Side-chain replacements in an antibody Fv against a DUF3085 protein

Target, a DUF3085 domain-containing protein from Pseudomonadota: MHPVIHFRSRLLEVSAEPENPINPIRGSSLLDWLRVRVGDSMVLSEPDPEDWGWASEAECQGRSYLVGAYAEEEVDGNHTWMLQIEKERSFWERLLGRHAMHDDDPCFVRLHALIAAEPRFTDVVVEREP

Starting Fv: VH: QVQLQESGPGLVKPSETLSLTCTVSGFSVSLHDKHWVRQAPGKGLEWLGVIDDDARTAYNTPFTSRLTISVDTSKNQFSLKLSSVTAADTAVYYCARSSFQTLSHWGQGTLVTVSS VL: EIVLTQSPDFQSVTPKEKVTITCRASQSVGNLLHWYQQKPDQSPKLLIKHATSLHSGIPSRFSGSGSGTDFTLTINSLEAEDAATYYCQQYLTLPLTFGQGTKLEIK

Computed backbone of the complex, before any changes:
């Protein structure tokens, strides 16, 4: 189970994103927006294209995460955004069920706080997905 | 950016111990699954073993009596020792790091020749 | 131990042709089957992860399909730079295992 943050925004420069060479899916502008704002507590990599969106690796308190993003354009020119955060676990961590992602996870808490504090991001909702 | 680099002697005598070090940057060596893989000249890829974030190890069956993988966190390195080598151990040796159960990052490889 | 058997072992191909390479696992690996490309004198490079997902930076002419025991790597319009050896690899159980490799050469 990993958290997904949903929100709506016109703020991000979706039209200026590099083209996703796999599928025409937007998302890199959110990862770039986060990358300059996470400060010293976290390091995000440059976004890489995926067949479902865009992804960055994140380092936070000695642990690695995959931070994924994609956007869907709505009729009114606004966008619905999805930001997913997934904790990487070793072979044995997964086998033994150890260090699973929780709501107090430092990477999740930091990213959620950034999204929630931006007043131009609306309808911020957190869901959990398998 | 994640990088791995193998280092060690390129020539090892039969019956001696092959010793290699993988120096990593862009992540702490105390994290992730870290692997050694080798490739004999003209042959396919052969997985040797892994050491994880809790220093647990697993070795491929033919190597369980000869192979040791270890971590040195102070140097951000992990290492391979293969004892009692023969000419059959001549290969290019790669270190690799996993990401989400893939071997996503590889060193450049180092050729080790076992010859008298 | 999970044995991965690739087919064919070797194929000589013409640019722009569609190429398929298969990998059969001796028991189910779910989607924990990955494809790597290795060019001469280079380390392997991850192409396809989790059976179907394209790794970052890999051209869209590459695709993967299958689940469980039967998997396929497809190159839809072969480029000259695709001359390499291709390996499937499973990460479900230890020891990790590779297929024997498929060497593609350009005519």
């Amino acid at each position: 189970m990993h958290p997904v943050i949903h929100f709506r925004s016109r703020l991000l420069e979706v039209s200026a994103e590099p083209e996703n060479p796999i599928n025409p899916i937007r998302g890199s502008s959110l990862l770039d927006w986060l990358r300059v704002r996470v400060g010293d507590s976290m390091v995000l990599s440059e976004p890489d294209p995926e067949d479902w969106g865009w992804a960055s690796e994140a380092e936070c308190q000695g642990r690695s995460y995959l931070v994924g993003a994609y956007a869907e354009e709505e009729v009114d020119g606004n966008h619905t955004w999805m930001l997913q955060i997934e904790k990487e676990r070793s072979f044995w961590e997964r086998l033994l069920g150890r260090h699973a992602m929780h709501d107090d996870d430092p990477c999740f808490v930091r990213l959620h706080a950034l999204i929630a504090a931006e007043p131009r991001f609306t309808d911020v909702v957190v869901e959990r997905e398998p | 950016q994640v990088q791995l680099q193998e280092s060690g002697p390129g020539l090892v005598k039969p019956s001696e111990t092959l010793s290699l070090t993988c120096t990593v940057s862009g992540f702490s060596v105390s994290l992730h699954d870290k692997h050694w893989v080798r490739q004999a000249p003209g042959k396919g890829l052969e997985w040797l073993g892994v050491i994880d974030d809790d220093a647990r190890t697993a070795y491929n069956t033919p190597f369980t009596s000869r192979l040791t993988i270890s971590v040195d966190t102070s140097k951000n390195q992990f290492s391979l020792k293969l004892s009692s080598v023969t000419a059959a151990d001549t290969a290019v040796y790669y270190c690799a790091r996993s990401s989400f159960q893939t071997l996503s990052h590889w060193g450049q490889g180092t050729l080790v020749t076992v010859s008298s | 131990e999970i044995v991965l058997t690739q087919s064919p072992d070797f194929q000589s191909v013409t640019p722009k042709e569609k190429v398929t390479i298969t990998c059969r696992a001796s028991q189910s690996v779910g989607n924990l089957l990955h494809w790597y490309q290795q060019k001469p004198d280079q380390s392997p490079k991850l192409l396809i992860k989790h059976a179907t997902s394209l790794h970052s930076g890999i051209p869209s002419r590459f695709s993967g399909s299958g689940s469980g025991t039967d998997f396929t790597l497809t190159i839809n319009s072969l480029e000259a730079e695709d001359a390499a050896t291709y390996y499937c690899q499973q990460y479900l159980t230890l020891p990790l295992t590779f297929g024997q490799g498929t060497k593609l050469e350009i005519k």

Binder residues are marked HC (heavy chain) or LC (light chain), and numbering is sequential along each chain. Every structure and outcome here came from computation, not measurement.

The starting site included a target helix bearing Phe91 and Trp92, covered by HC CDR2 and LC CDR3. HC Phe100 lay against target Leu66, Glu86, Lys87 and Glu88, while HC Asp33 hydrogen-bonded to the backbone of target Phe91. Each candidate was compared with its parent, the best design at that point.

Replacing HC serine 98 with arginine, in CDR3, was predicted to be harmful. The serine had only grazed target Glu88, and with arginine the Fv could not be placed reliably. Although the charges were complementary, there may have been too little room for a long side chain. Serine was kept.

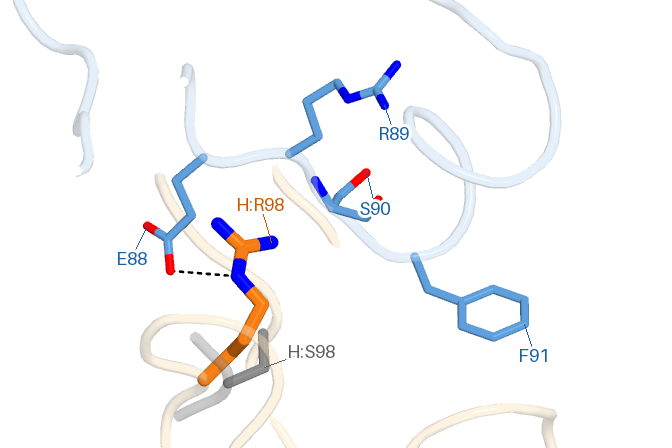
HC serine 98 to arginine beside target Glu88, Arg89, Ser90 and Phe91, with the old side chain gray, the new one orange and target residues blue. In every panel, a dashed line is a polar contact in that particular model; a bond that most other predictions lack is treated as absent in the text.

The CDR1 replacement HC histidine 32 to asparagine was predicted to be helpful. Histidine had hydrogen-bonded to target Ser64 and Glu88, whereas asparagine simply rested against Glu88. The hydrogen bond to target Ser90 also passed from HC Asp53 to HC Asp52. A smaller polar residue may have let the loops settle better, though the contacts alone did not explain the gain. This candidate became the parent.

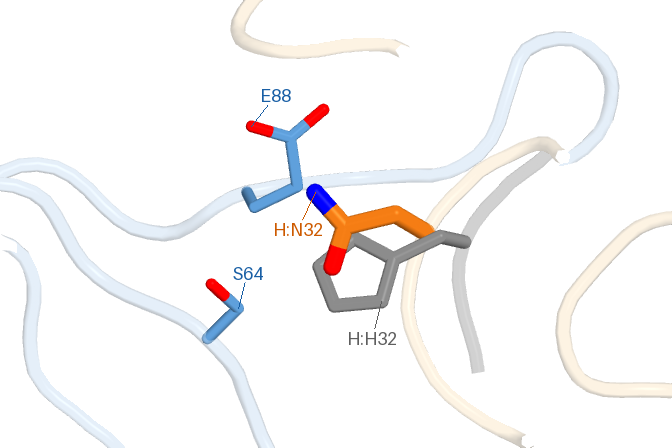
HC histidine 32 to asparagine, with target Ser64 and Glu88.

In CDR3, LC tyrosine 91 to lysine was predicted to be very harmful. The tyrosine had packed against target Phe91, and its backbone had hydrogen-bonded to target Arg94. The lysine candidate had no dependable binding pose. A flexible, charged chain was probably a poor substitute for a ring beside phenylalanine, and tyrosine stayed.

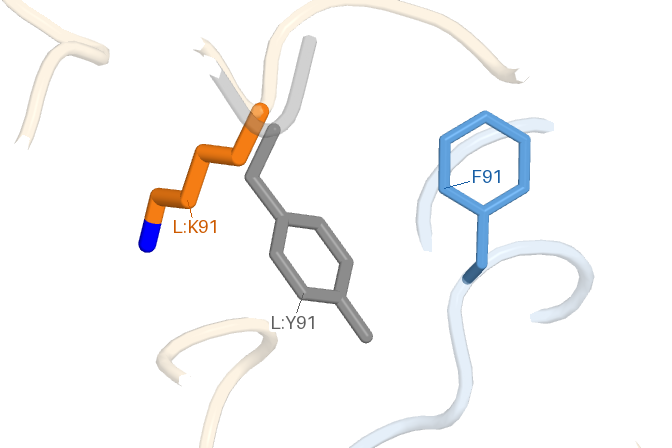
LC tyrosine 91 to lysine, laid onto the parent's pose, with target Phe91.

HC leucine 31 to valine, in CDR1, came out as harmless in the prediction, with no gain. Leucine had touched target Glu59 and Gly62, and the shorter valine met Arg63 and Ser64 instead. One small patch of packing seemed to be worth about as much as the other, so the parent stood.

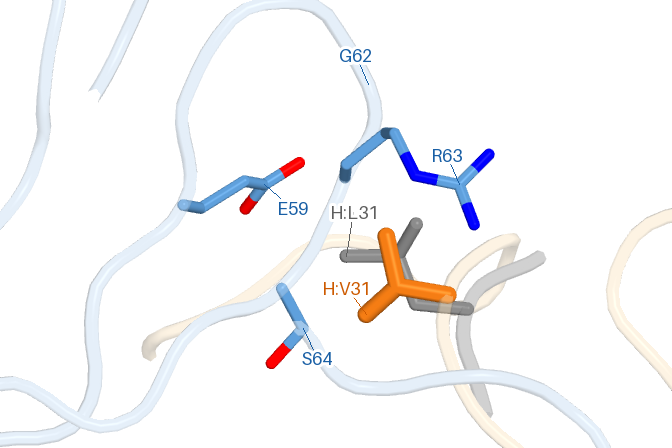
HC leucine 31 to valine, with target Glu59, Gly62, Arg63 and Ser64.

The candidate carrying HC glutamine 101 to arginine, in CDR3, was predicted to be severely harmful. Glutamine had lain against target Arg94, and after the replacement the complex could not be modelled with confidence. Bringing a second positive charge and extra bulk next to that arginine was a plausible cause. The replacement was dropped.

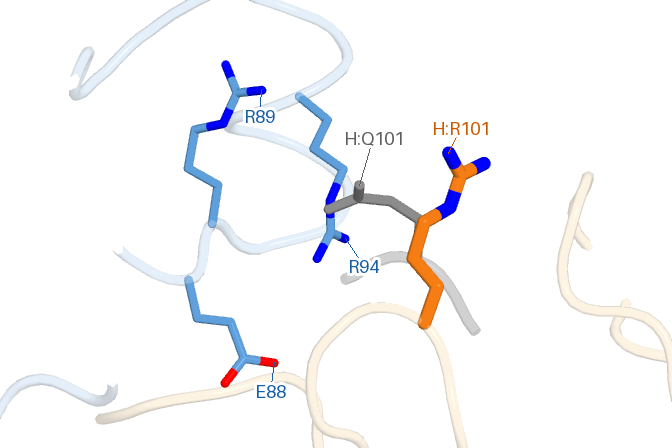
HC glutamine 101 to arginine, with target Glu88, Arg89 and Arg94.

Changing HC aspartate 53 to isoleucine, in CDR2, was predicted to be helpful. The aspartate had sat near target Glu93, placing two negative charges together. Isoleucine only brushed target Gly62 and Glu93, so the benefit probably came from relieving repulsion more than from new packing. It was carried forward alongside HC Asn32.

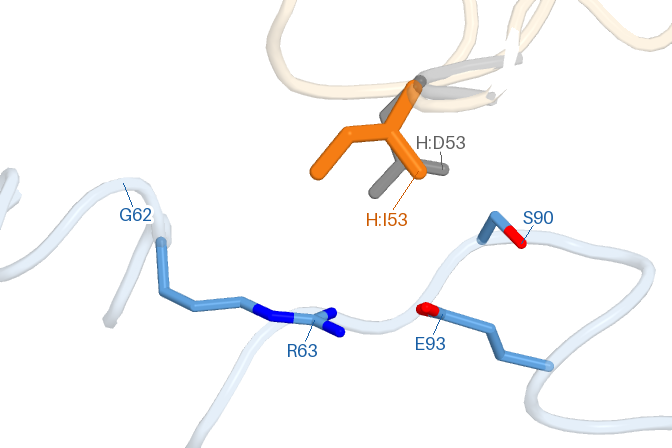
HC aspartate 53 to isoleucine, with target Gly62, Arg63, Ser90 and Glu93.

For HC arginine 56 to lysine, also in CDR2, the predicted effect was harmless and essentially neutral. Both side chains lay against target Trp92. Lysine avoided the close approach to positively charged target Arg98, but the hydrogen bond from HC Asp52 to target Ser90 disappeared. These effects may have cancelled, or both may have been small. The parent kept arginine.

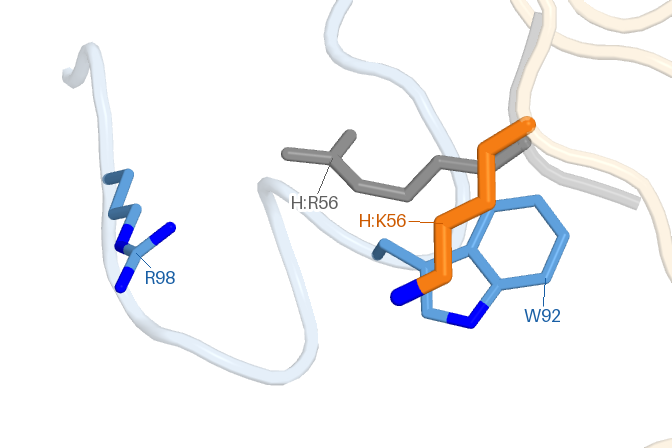
HC arginine 56 to lysine, with target Trp92 and Arg98.

LC leucine 92 to tryptophan, in CDR3, was predicted to be harmless but no better. Leucine had scarcely reached target Phe91. Tryptophan made a backbone hydrogen bond to target Arg94, and HC Gln101 gained one to the backbone of target Arg89. The large ring itself found no packing partner, which may explain why it added nothing. It was not retained.

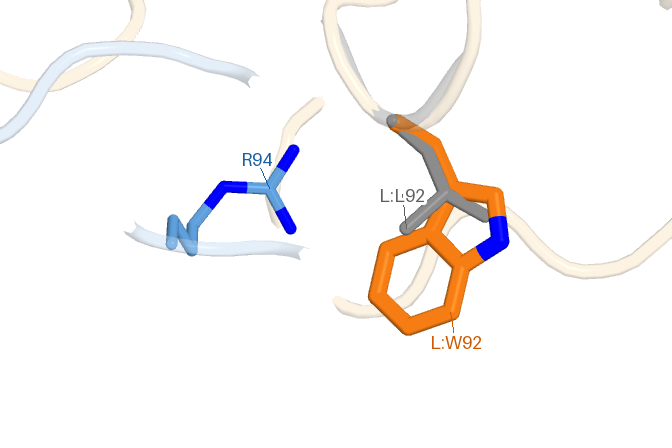
LC leucine 92 to tryptophan, with target Arg94.

Back in CDR2, HC arginine 56 to proline was predicted to be very harmful. Proline held no consistent contact with the target. Besides the arginine's packing, target Trp92 lost that of HC Val50, Asp52 and Ala58, and picked up only HC Ala55. Proline restricts the backbone and lacks an amide hydrogen, so it likely reshaped the loop that cradled this ring. The candidate was set aside.

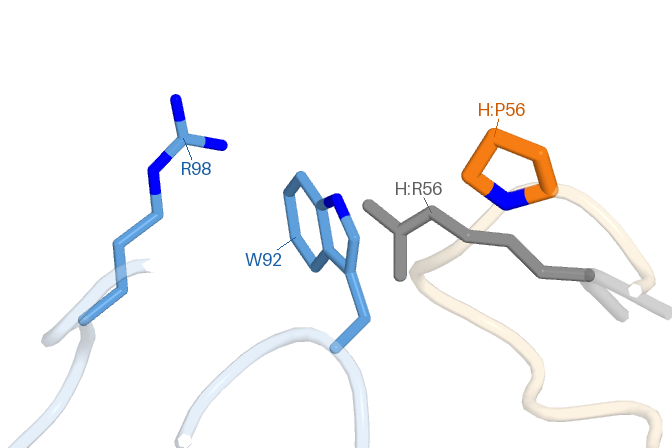
HC arginine 56 to proline, with target Trp92 and Arg98.

The prediction for HC phenylalanine 27 to arginine, in CDR1, was harmless, about level with the parent. Phenylalanine had made only glancing contact with target Glu59, while arginine formed a salt bridge with target Glu57. HC Arg56 also no longer sat close to target Arg98. The cost of stripping water from the new charge pair may have offset its attraction. Phenylalanine remained.

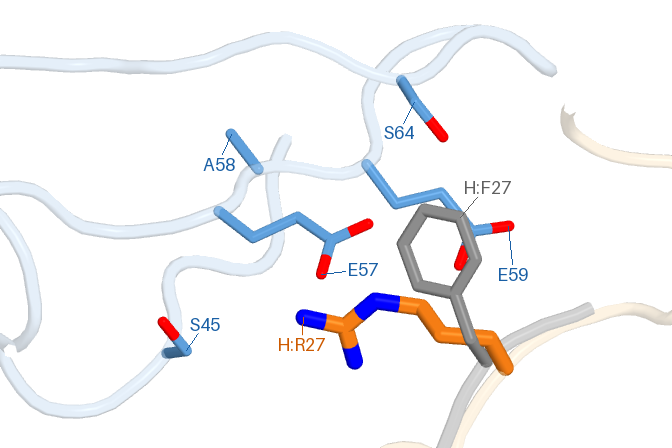
HC phenylalanine 27 to arginine, with target Ser45, Glu57, Ala58, Glu59 and Ser64.

HC arginine 56 to asparagine was predicted to be harmless, without improving on the parent. Asparagine preserved the packing against target Trp92 and removed the positive charge near target Arg98. Together with lysine and proline, it suggested that contact with the tryptophan and the shape of CDR2 mattered more here than charge. The parent was unchanged.

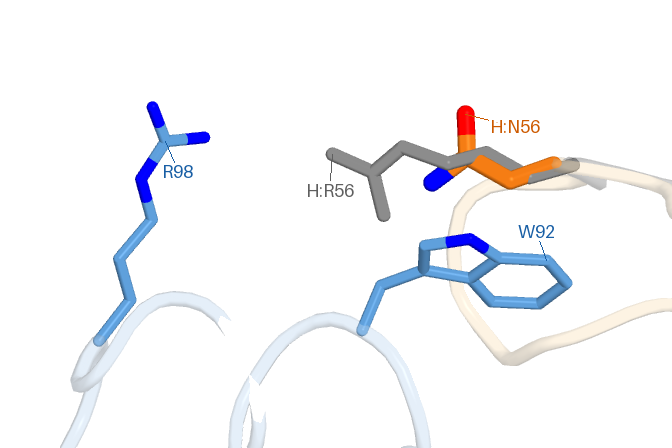
HC arginine 56 to asparagine, with target Trp92 and Arg98.

In CDR1, HC serine 28 to asparagine was computed to be harmless and made little difference. Either residue only skimmed target Glu59, although HC Leu31 gained a contact with target Ser64. The position seemed too peripheral for an exchange of small polar residues to matter, and serine was kept.

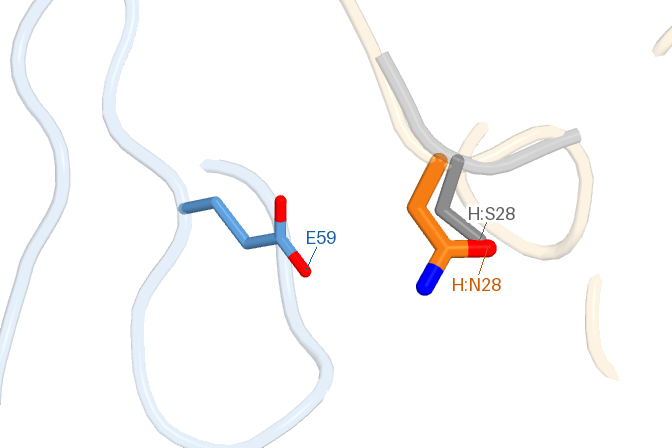
HC serine 28 to asparagine, with target Glu59.

The replacement HC aspartate 33 to tryptophan, in CDR1, was predicted to be strongly harmful. Aspartate had rested against target Ser90 and hydrogen-bonded to the Phe91 backbone. Tryptophan spread across target Glu88, Ser90, Phe91 and Arg94 and bonded to the Arg89 backbone, and the Fv shifted. HC Ile53 now met target Glu88 and Arg89, and HC Asp52 traded its bond to target Ser90 for one to the Phe91 backbone. HC Val50 and Asp52 both left target Trp92. The bulky ring apparently won its contacts by displacing a better arrangement, so aspartate stayed.

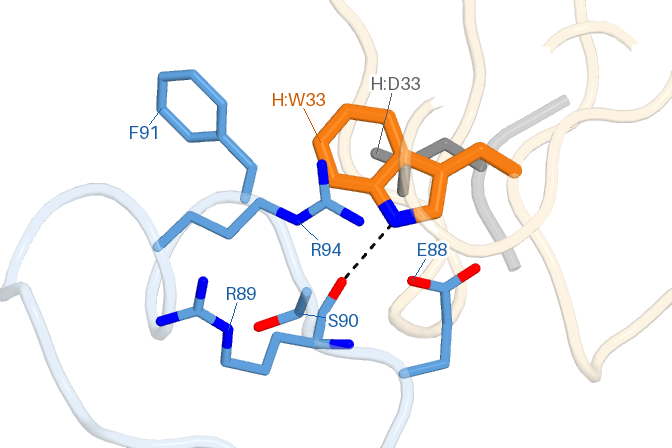
HC aspartate 33 to tryptophan, with target Glu88, Arg89, Ser90, Phe91 and Arg94.

HC serine 99 to phenylalanine, in CDR3, was predicted to be helpful. Serine had hardly reached target Glu57 and Glu88. The ring packed against target Glu57, Tyr65 and Leu66 on the strands, and HC Asn32 gained a hydrogen bond to target Glu88. Phenylalanine probably filled space that serine had left open, extending the surface already covered by HC Phe100. This candidate became the parent.

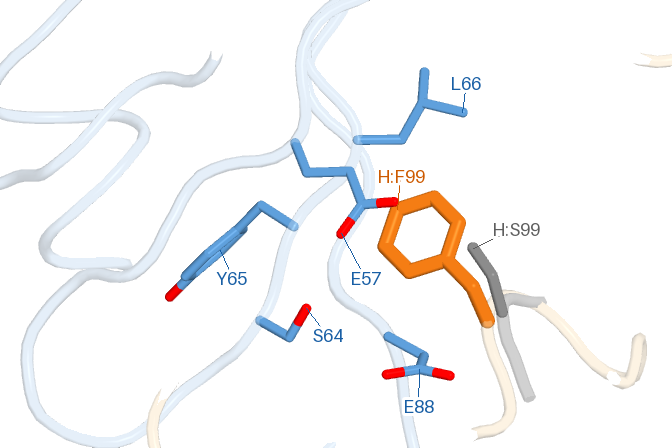
HC serine 99 to phenylalanine, with target Glu57, Ser64, Tyr65, Leu66 and Glu88.

Changing HC aspartate 52 to asparagine, in CDR2, was predicted to be harmful. Aspartate had hydrogen-bonded to target Ser90 and packed against both Ser90 and Trp92. Asparagine kept only the Trp92 contact, and HC Arg56 was no longer close to target Arg98. The carboxylate may have suited the serine hydroxyl better. However, the HC Lys56 candidate had lost the same bond at no net cost, so that bond alone was an incomplete explanation. Aspartate was retained.

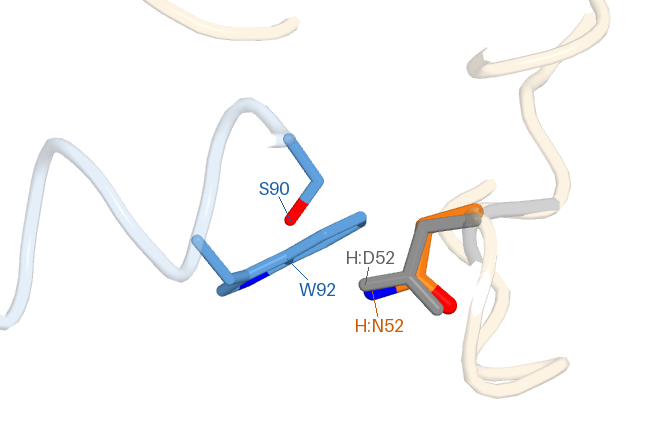
HC aspartate 52 to asparagine, with target Ser90 and Trp92.

The best design of the series combined HC histidine 32 to asparagine, HC aspartate 53 to isoleucine and HC serine 99 to phenylalanine. It was predicted to be far better than the start, with a confidently modelled interface.

Final Fv: VH: QVQLQESGPGLVKPSETLSLTCTVSGFSVSLNDKHWVRQAPGKGLEWLGVIDIDARTAYNTPFTSRLTISVDTSKNQFSLKLSSVTAADTAVYYCARSFFQTLSHWGQGTLVTVSS VL: EIVLTQSPDFQSVTPKEKVTITCRASQSVGNLLHWYQQKPDQSPKLLIKHATSLHSGIPSRFSGSGSGTDFTLTINSLEAEDAATYYCQQYLTLPLTFGQGTKLEIK

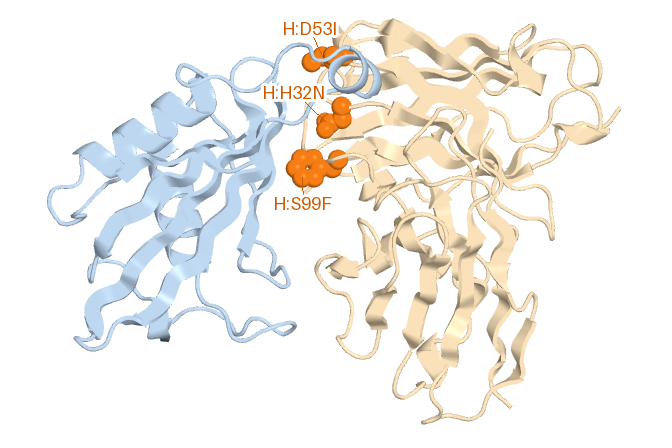
The whole final complex, with the target pale blue, the binder pale orange and side chains that differ from the start as orange spheres.

Overall, the predictions favored aromatic rings at HC 99 and 100 over the target strands around Leu66, and tyrosine at LC 91 against target Phe91. They also favored an intact cradle for target Trp92, formed by HC Val50, Asp52, Arg56 and Ala58 with LC Leu94, in which lysine or asparagine served about equally at HC 56. Along target residues 88 to 94, the preferred side chains were mostly polar and modest in size: asparagine at HC 32, aspartate at HC 33 and 52, and glutamine at HC 101. Near target Glu93, uncharged isoleucine was preferred to an acid at HC 53. Some contacts, including those of HC Phe100 and the salt bridge from LC Lys49 to target Glu50, appeared in both the starting and final models but were never tested by replacement.

The predictions disfavored arginine at HC 98 or 101, lysine at LC 91, proline at HC 56, tryptophan at HC 33 and asparagine at HC 52. New contacts at the margins, as at HC 27 and LC 92, brought no predicted gain, and added bulk was favored only where it extended the packing without disturbing the pose.